# Refining a nanobody against a bacterial acetyltransferase

The target is [ribosomal protein bS18]-alanine N-acetyltransferase from Pseudomonadota, or possibly one domain of it: MTDLFKVLPMTAAHLDEVVRIEALSFYEPWSSASVESSLNKDGCFVAVDSSDTVVGYLIFSYIFDEGELLRIAVHPLHKRKGIASLLIRQMLNEAKARNIKHWFLEVRASNSPAIRIYEKFGFTVMGRRKSYYKGPHGKEDAITMHLNGS

The starting binder is a nanobody: QVQLQESGGGLVQAGGSLRLSCAASERRSGRYVFGWFRQGPGKEREFAAAIYGIRSFTYYADSVKGRFTISRDNDKNTVYLQMNSLKPDDTAVYYCAASLNRDYDYAEIITGYDYWGQGTQVTVSS

Co-folded model of the target and the binder:
């Protein structure tokens, strides 16, 4: 009942759990090698429960004053518990330390729950990429979104 | 690691145009600063143009400003160099390069590239 979640830096010890959540969450999951590559290049966080089991993760990149949310997922059994919001808040806190003033992301046009979460954080739609994502029923547009954090 | 492959070089008359392409192996081009460099006969390799950031900021060497345009197509993971008003002095091997350098010193956009293509020859005849 009283699940307590915390956000930690991702480490190599978390990779197997992250890859398992990737496989559960995405039509085109990142490979283990791609996730591992991000550990040395990108901002990487996990959300863990009270037993230190990984229940979600977030990966972002940055260059100069721009950040990009590259990946976010929550284990299907732990959705709607505020974990995605916890991860996004941690990412945005990194903006102060890294002088990031603009955030960008891409999301499937059909993913209304994710879009609503991003809008609550102040992201607004900036564009659309036609037939960007593959899916089981063909290709789907991406919505691109921007947050001005200045 | 990103892999880069240039194409579009060739022989062109002075005053002509060419468009170079650089295919990148990774889909998220906003993670990289992409640059074009060139090396003329007997010369040091020199910076020509860079594109970076999600908003596609650009930076040009003075020698090409106004004649060359760097751009990209994120859907194709491809960076382009449109070269107009070509001069014989533009004859060179052109290299695509990429960096994950995230320092706030914009002078680093000219240097510090980690990944390089094999190059494509551009020859401008008089």
């Amino acid at each position: 009942m009283t699940d307590l979640f915390k956000v930690l830096p991702m480490t190599a010890a978390h990779l197997d759990e992250v890859v398992r959540i990737e496989a559960l969450s995405f039509y085109e999951p990142w490979s283990s090698a791609s996730v591992e590559s991000s550990l040395n290049k990108d901002g990487c966080f996990v959300a863990v429960d009270s037993s230190d089991t990984v229940v979600g993760y977030l990966i972002f990149s940055y260059i100069f004053d721009e950040g990009e949310l590259l990946r976010i997922a929550v284990h299907p059994l732990h959705k709607r518990k505020g974990i995605a919001s916890l991860l996004i808040r941690q990412m945005l806190n990194e903006a102060k330390a890294r002088n990031i003033k603009h955030w960008f992301l891409e999301v499937r046009a059909s993913n209304s729950p994710a879009i609503r979460i991003y809008e609550k954080f102040g992201f607004t739609v900036m564009g659309r990429r036609k037939s960007y994502y593959k899916g089981p029923h063909g290709k789907e547009d991406a919505i691109t979104m921007h947050l001005n954090g200045s | 690691q990103v892999q880069l492959q240039e194409s579009g070089g060739g022989l062109v008359q002075a005053g002509g145009s060419l468009r170079l392409s650089c295919a990148a192996s990774e889909r998220r081009s906003g993670r990289y600063v992409f640059g074009w460099f060139r090396q003329g006969p007997g010369k040091e390799r020199e910076f020509a143009a860079a594109i970076y950031g999600i908003r596609s900021f650009t930076y040009y060497a003075d020698s090409v400003k106004g004649r060359f345009t760097i751009s990209r197509d994120n859907d194709k993971n491809t960076v382009y160099l449109q070269m107009n008003s070509l001069k014989p002095d533009d004859t060179a091997v052109y290299y695509c390069a990429a960096s994950l350098n995230r320092d706030y010193d914009y002078a680093e956009i000219i240097t510090g590239y980690d990944y390089w293509g094999q190059g494509t020859q551009v020859t401008v005849s008089s």

The target site combines acidic residues (Asp42, Asp65, Glu66, Glu68, Glu106), hydrophobic ones (Ile63, Phe64, Leu70, Phe104) and the basic Lys41 and Arg129. The nanobody meets it mainly through three loops, CDR1, CDR2 and CDR3.

All structures and effects on binding here are computed predictions, not measurements. Each trial makes substitutions in the template, the best binder so far. Numbering is sequential, and residues below belong to the binder unless marked as the target's.

## Trial 1

Leucine goes in place of Arg28, glutamate in place of Gly30 and phenylalanine in place of Tyr104. Arg28 rests on target Leu70, Gly30 grazes target Ile63, and Tyr104 lies against target Phe64.

Affinity is estimated to be lower than the template's, with no reliable bound structure. Glu30 may be repelled by nearby target Glu68.

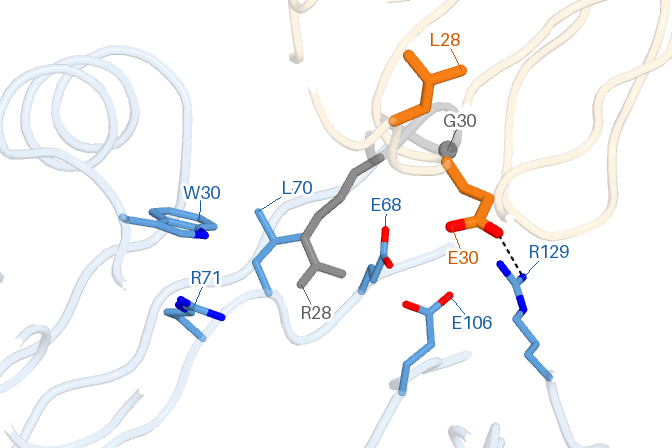
Glutamate in place of Gly30 and leucine in place of Arg28 (old side chains gray, new orange), with target Glu68, Leu70 and Arg71 (blue). The close-ups each come from a single predicted structure, whose polar contacts are dashed; some don't hold up in repeat predictions, and the text doesn't count them.

## Trial 2

Asparagine goes in place of Tyr32, leucine in place of Tyr52 and threonine in place of Ile109. Tyr32 has no stable partner, while the other two touch target Phe64.

This variant is dropped, as it is predicted to bind worse. Its placement is uncertain, but shrinking two neighbors of target Phe64 may leave that ring poorly covered.

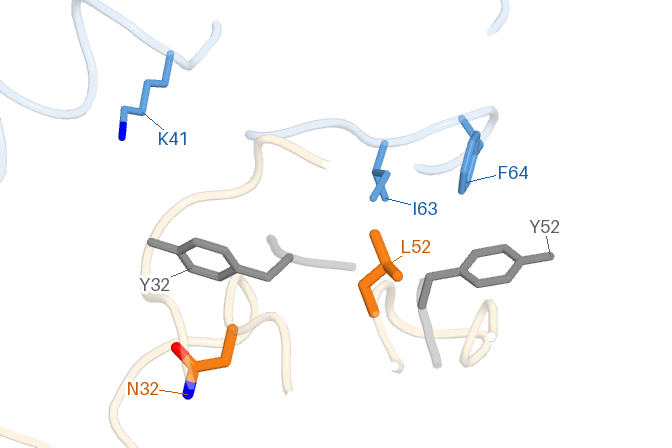
Leucine in place of Tyr52 and asparagine in place of Tyr32, with target Lys41, Ile63 and Phe64.

## Trial 3

Tryptophan takes the place of Gly53, asparagine of Ile54 and glutamate of Leu100. Gly53 brushes target Ile63 and Glu66, Ile54 leans on target Phe104, and Leu100 meets target Lys41.

Predicted affinity probably sinks below the template's, and no clear binding mode emerges. Tryptophan may crowd CDR2, and polar asparagine may suit target Phe104 poorly.

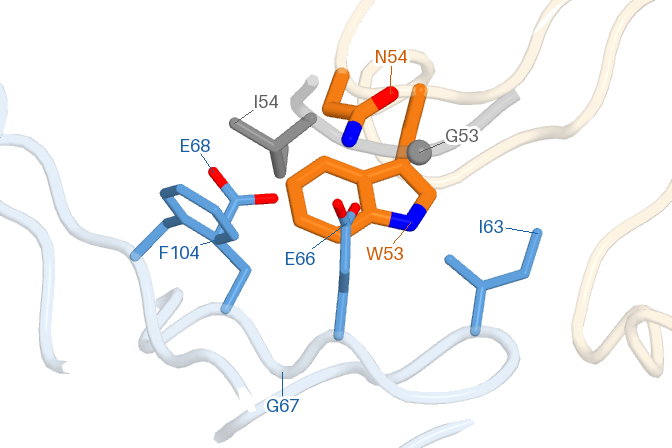
Asparagine in place of Ile54 and tryptophan in place of Gly53, overlaid on the template's pose, with target Ile63, Glu66 and Phe104.

## Trial 4

Asparagine goes in place of Tyr52, proline in place of Phe57 and threonine in place of Tyr104. Both tyrosines contact target Phe64, and Phe57 skims target Glu66.

Estimated affinity is lower than the template's, and the new contacts are unresolved. Possible causes are lost packing around target Phe64 and proline's constraint on CDR2.

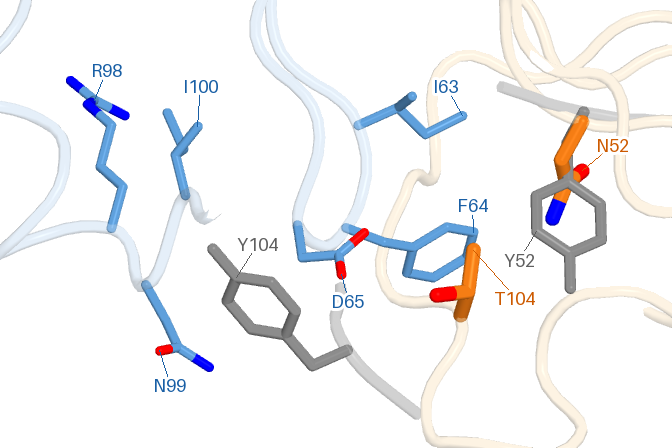
Threonine in place of Tyr104 and asparagine in place of Tyr52, overlaid on the template's pose, with target Ile63, Phe64 and Asp65.

## Trial 5

Asparagine goes in place of both Ile54 and Arg55, and lysine in place of Tyr104. Ile54 and Arg55 touch target Phe104, and Tyr104 touches target Phe64. Arg55 also forms salt bridges with target Asp65 and Glu66.

The variant is set aside, with weaker binding expected and no dependable pose. Short, neutral asparagine likely cannot replace arginine's reach or charge.

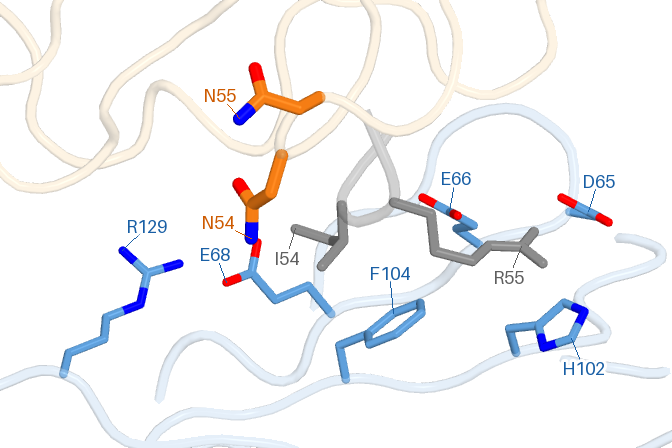
Asparagine in place of Arg55 and Ile54, overlaid on the template's pose, with target Asp65, Glu66 and Phe104.

## Trial 6

Valine takes the place of Tyr52, proline of Ile54 and arginine of Tyr104. The tyrosines sit against target Phe64, and Ile54's backbone hydrogen-bonds to target Glu66.

Modelled affinity probably falls below the template's, with the geometry unsettled. Proline lacks an amide hydrogen and may disrupt that backbone bond.

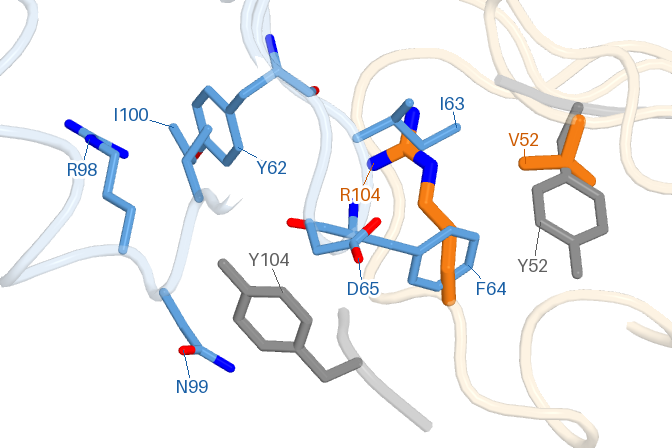
Arginine in place of Tyr104 and valine in place of Tyr52, overlaid on the template's pose, with target Ile63, Phe64 and Arg98.

## Trial 7

Tryptophan goes in place of Tyr52, lysine in place of Arg55 and asparagine in place of Leu100. Their partners include target Phe64, His102 and Lys41, respectively.

Affinity is estimated to be lower, and the complex cannot be modelled reliably. Lysine keeps the charge but may miss the packing and hydrogen bonding of arginine's flat guanidinium group.

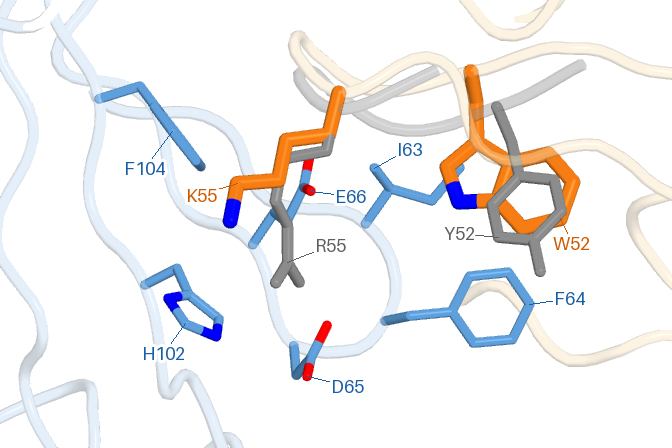
Lysine in place of Arg55 and tryptophan in place of Tyr52, with target Phe64, Glu66 and His102.

## Trial 8

Glutamine takes the place of Arg31, lysine of Arg55 and leucine of Ile109. Arg31 pairs with target Asp42 and Arg55 with target Asp65 and Glu66, while Ile109 touches target Phe64.

This one is dropped for weaker predicted binding. No trustworthy pose results, but altering both arginines may loosen the hold on the acidic surface.

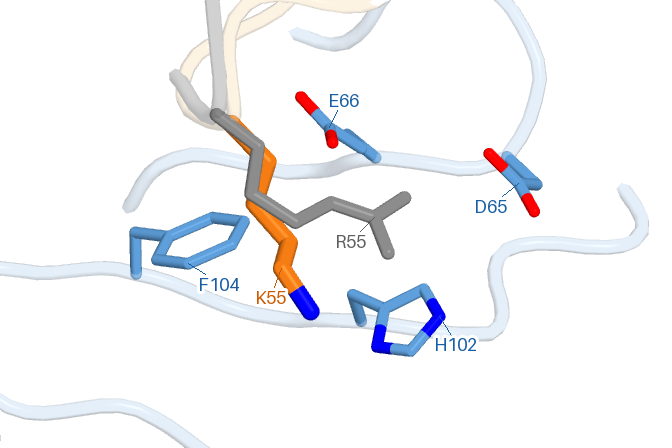
Lysine in place of Arg55, with target Asp65, Glu66, His102 and Phe104.

## Trial 9

Histidine goes in place of Arg28, lysine in place of Arg55 and tryptophan in place of Asp103. Arg28 touches target Leu70, Arg55 hydrogen-bonds to target His102, and Asp103 makes no lasting contact.

Computed affinity probably slips below the template's, again without a clear pose. Lys55 is a recurring suspect, though it has not been tested alone.

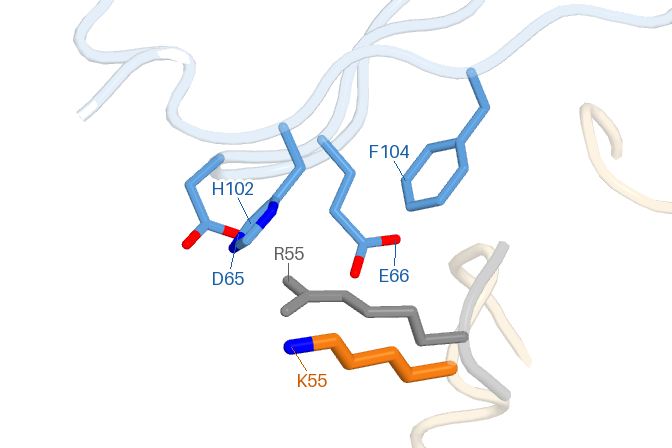
Lysine in place of Arg55, beside target Asp65, Glu66, His102 and Phe104.

## Trial 10

Threonine takes the place of Gly30, histidine of Leu100 and glycine of Asn101. Gly30 and Asn101 graze target Ile63, and Leu100 rests on target Lys41.

Affinity is estimated to be close to the template's, so the starting design stays. Thr30 hydrogen-bonds to target Glu68, and His100 still meets target Lys41. Target Phe64 gains a backbone bond with Gly101 and packing from Val33, but Arg31 leaves target Leu70. These changes may cancel out.

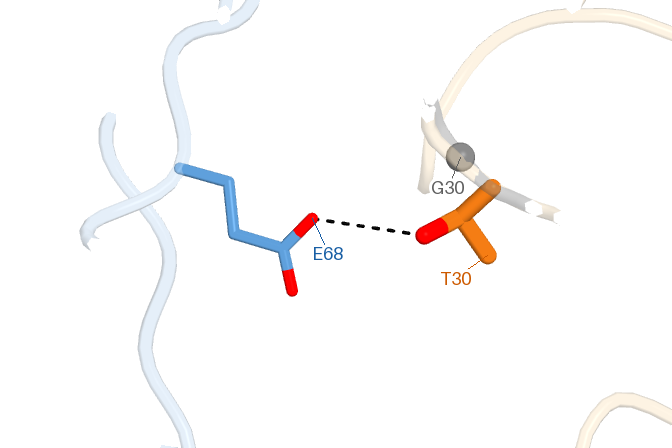
Threonine in place of Gly30, with target Glu68.

## Trial 11

Valine goes in place of Tyr52, arginine in place of Phe57 and glutamate in place of Tyr104. The tyrosines contact target Phe64, while Phe57 hardly reaches target Glu66.

This variant is a keeper: it is predicted to bind better and becomes the template. Arg57 forms a salt bridge with target Asp65, and Val52 fits against target Ile63 and Phe64. Glu104 and Val33 also touch that ring, while Arg28 and Arg31 leave target Leu70. The new charge pair plausibly helps. Val52 also appeared in trial 6, so its company seems to matter.

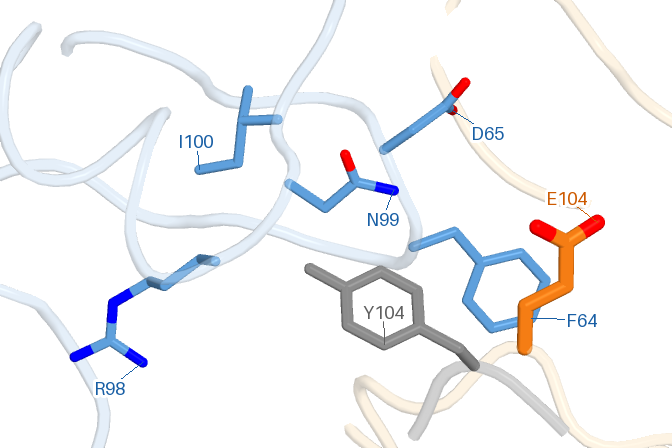
Glutamate in place of Tyr104, with target Phe64, Asp65 and Arg98.

## Trial 12

Histidine takes the place of Gly30, methionine of Ile54 and valine of Ala107. Gly30 brushes target Ile63, Ile54 engages target Glu66 and Phe104, and Ala107 has no regular partner.

Predicted affinity probably rises above the template's, and all three substitutions carry forward. His30 hydrogen-bonds to target Glu68 and Met54 keeps isoleucine's contacts, though Arg102 loses its bond to the backbone of target Tyr62. The new polar contact or methionine's flexible fit may contribute.

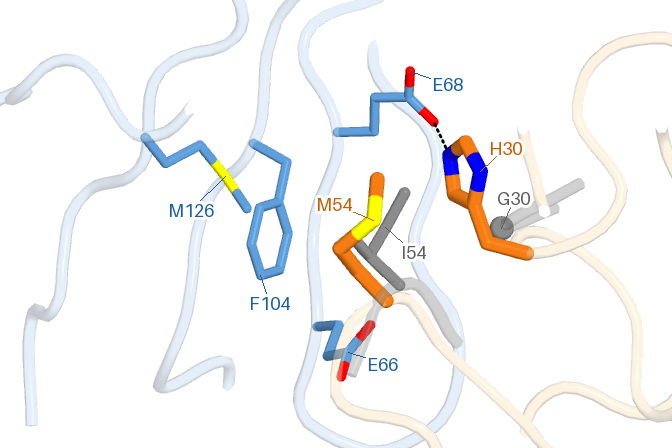
Methionine in place of Ile54 and histidine in place of Gly30, with target Glu66, Glu68, Phe104 and Met126.

## Trial 13

Lysine goes in place of Arg55, valine in place of Tyr59 and glycine in place of Arg102. Arg55 holds target Glu66 and His102, and Tyr59 touches target Phe64. Arg102 pairs with target Asp42 and contacts target Lys41, Tyr62 and Phe64.

The variant is dropped, as it is predicted to bind far worse. It has no reliable pose, but glycine cannot supply Arg102's salt bridge or packing, a likely cost.

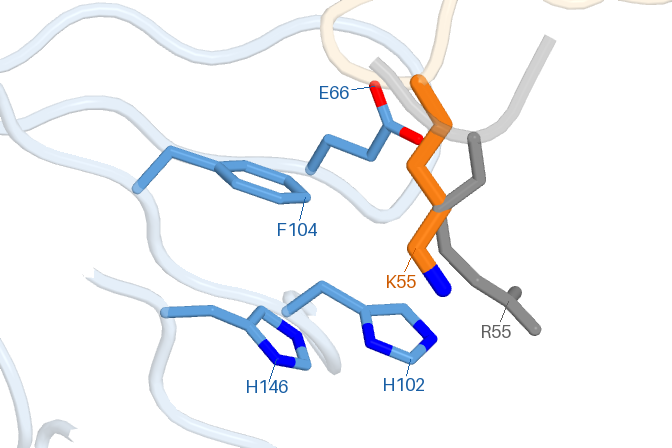
Lysine in place of Arg55, with target Glu66, His102 and Phe104.

## Trial 14

Isoleucine takes the place of Phe34, serine of Asn101 and glycine of Thr111. Asn101 skims target Ile63 and Phe64, and the others lack stable contacts.

Affinity is estimated to be higher, making this the new template. The new residues engage the target no more than the old. Elsewhere, Arg102 trades its backbone bond with target Phe64 for hydrogen bonds to target Tyr62, and Val107 replaces Ile109 against target Phe64. The benefit may come indirectly, through loop shape.

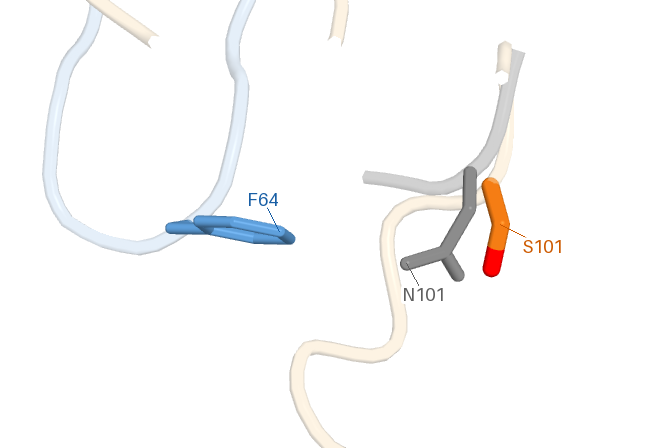
Serine in place of Asn101, with target Phe64.

## Trial 15

Isoleucine goes in place of Ser29, threonine in place of Leu100 and leucine in place of Tyr106. None consistently touches the target in this template.

The prediction is no gain and no loss, so the template stays. The replacements also lack stable contacts, which may explain the tie.

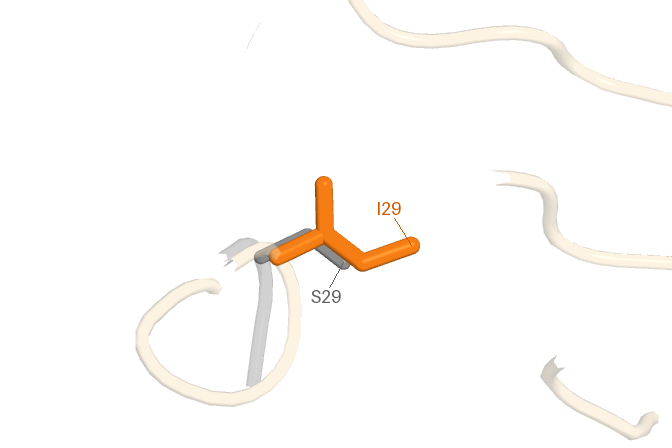
Isoleucine in place of Ser29, with no target residue close enough to draw.

## Trial 16

Glutamate takes the place of Arg27, phenylalanine of Gly53 and aspartate of Glu104. Arg27 lies against target Tyr132, Gly53 grazes target Glu66, and Glu104 meets target Phe64.

Predicted affinity probably sinks far below the template's, with no dependable structure. As in trial 3, a ring at position 53 may crowd CDR2, though the charge reversal or shorter acid could also hurt.

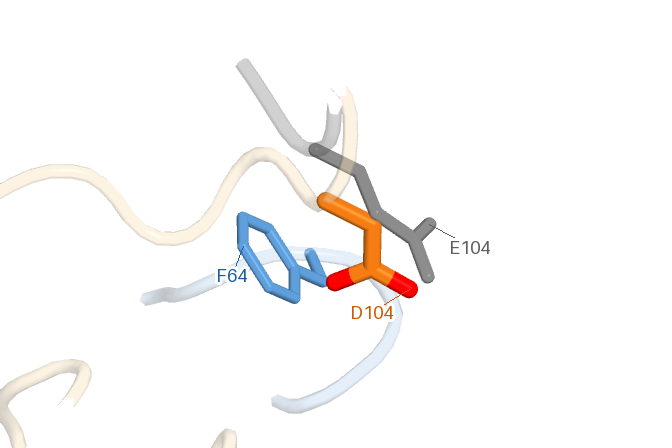
Aspartate in place of Glu104, overlaid on the template's pose, with target Phe64.

## What the target wants

The best design combines the substitutions of trials 11, 12 and 14: QVQLQESGGGLVQAGGSLRLSCAASERRSHRYVIGWFRQGPGKEREFAAAIVGMRSRTYYADSVKGRFTISRDNDKNTVYLQMNSLKPDDTAVYYCAASLSRDEDYVEIIGGYDYWGQGTQVTVSS

It is predicted to bind far better than the start, with moderate confidence in the modelled interface.

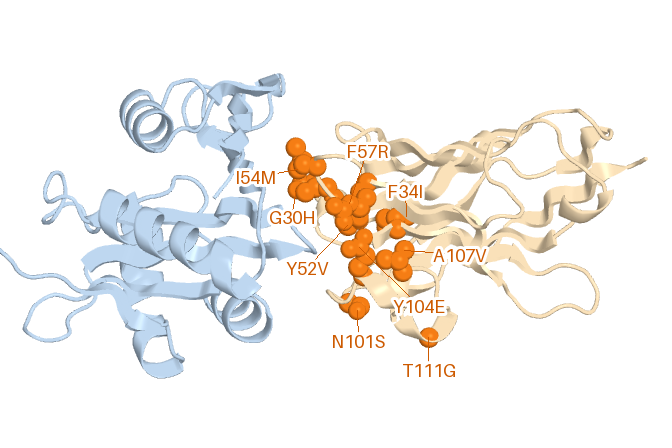
The final complex, with the target pale blue, the binder pale orange and substituted side chains as orange spheres.

The predictions favor positive charges and hydrogen-bond donors facing the target's acids. Arg28 pairs with target Glu106, His30 and Arg31 with target Glu68, Arg57 with target Asp65, and Arg102 with target Asp42. Framework Asp75 complements target Arg129.

They also favor covering the target's aromatic rings. Val33, Val52, Val107 and Glu104 gather around target Phe64, hydrophobic Met54 and long Arg55 meet target Phe104, and Arg27 rests on target Tyr132.

They disfavor variants with bulky rings at position 53, asparagine or proline at 54, lysine or asparagine at 55, or glycine at 102. Because substitutions always came in groups, each single-position preference remains an inference.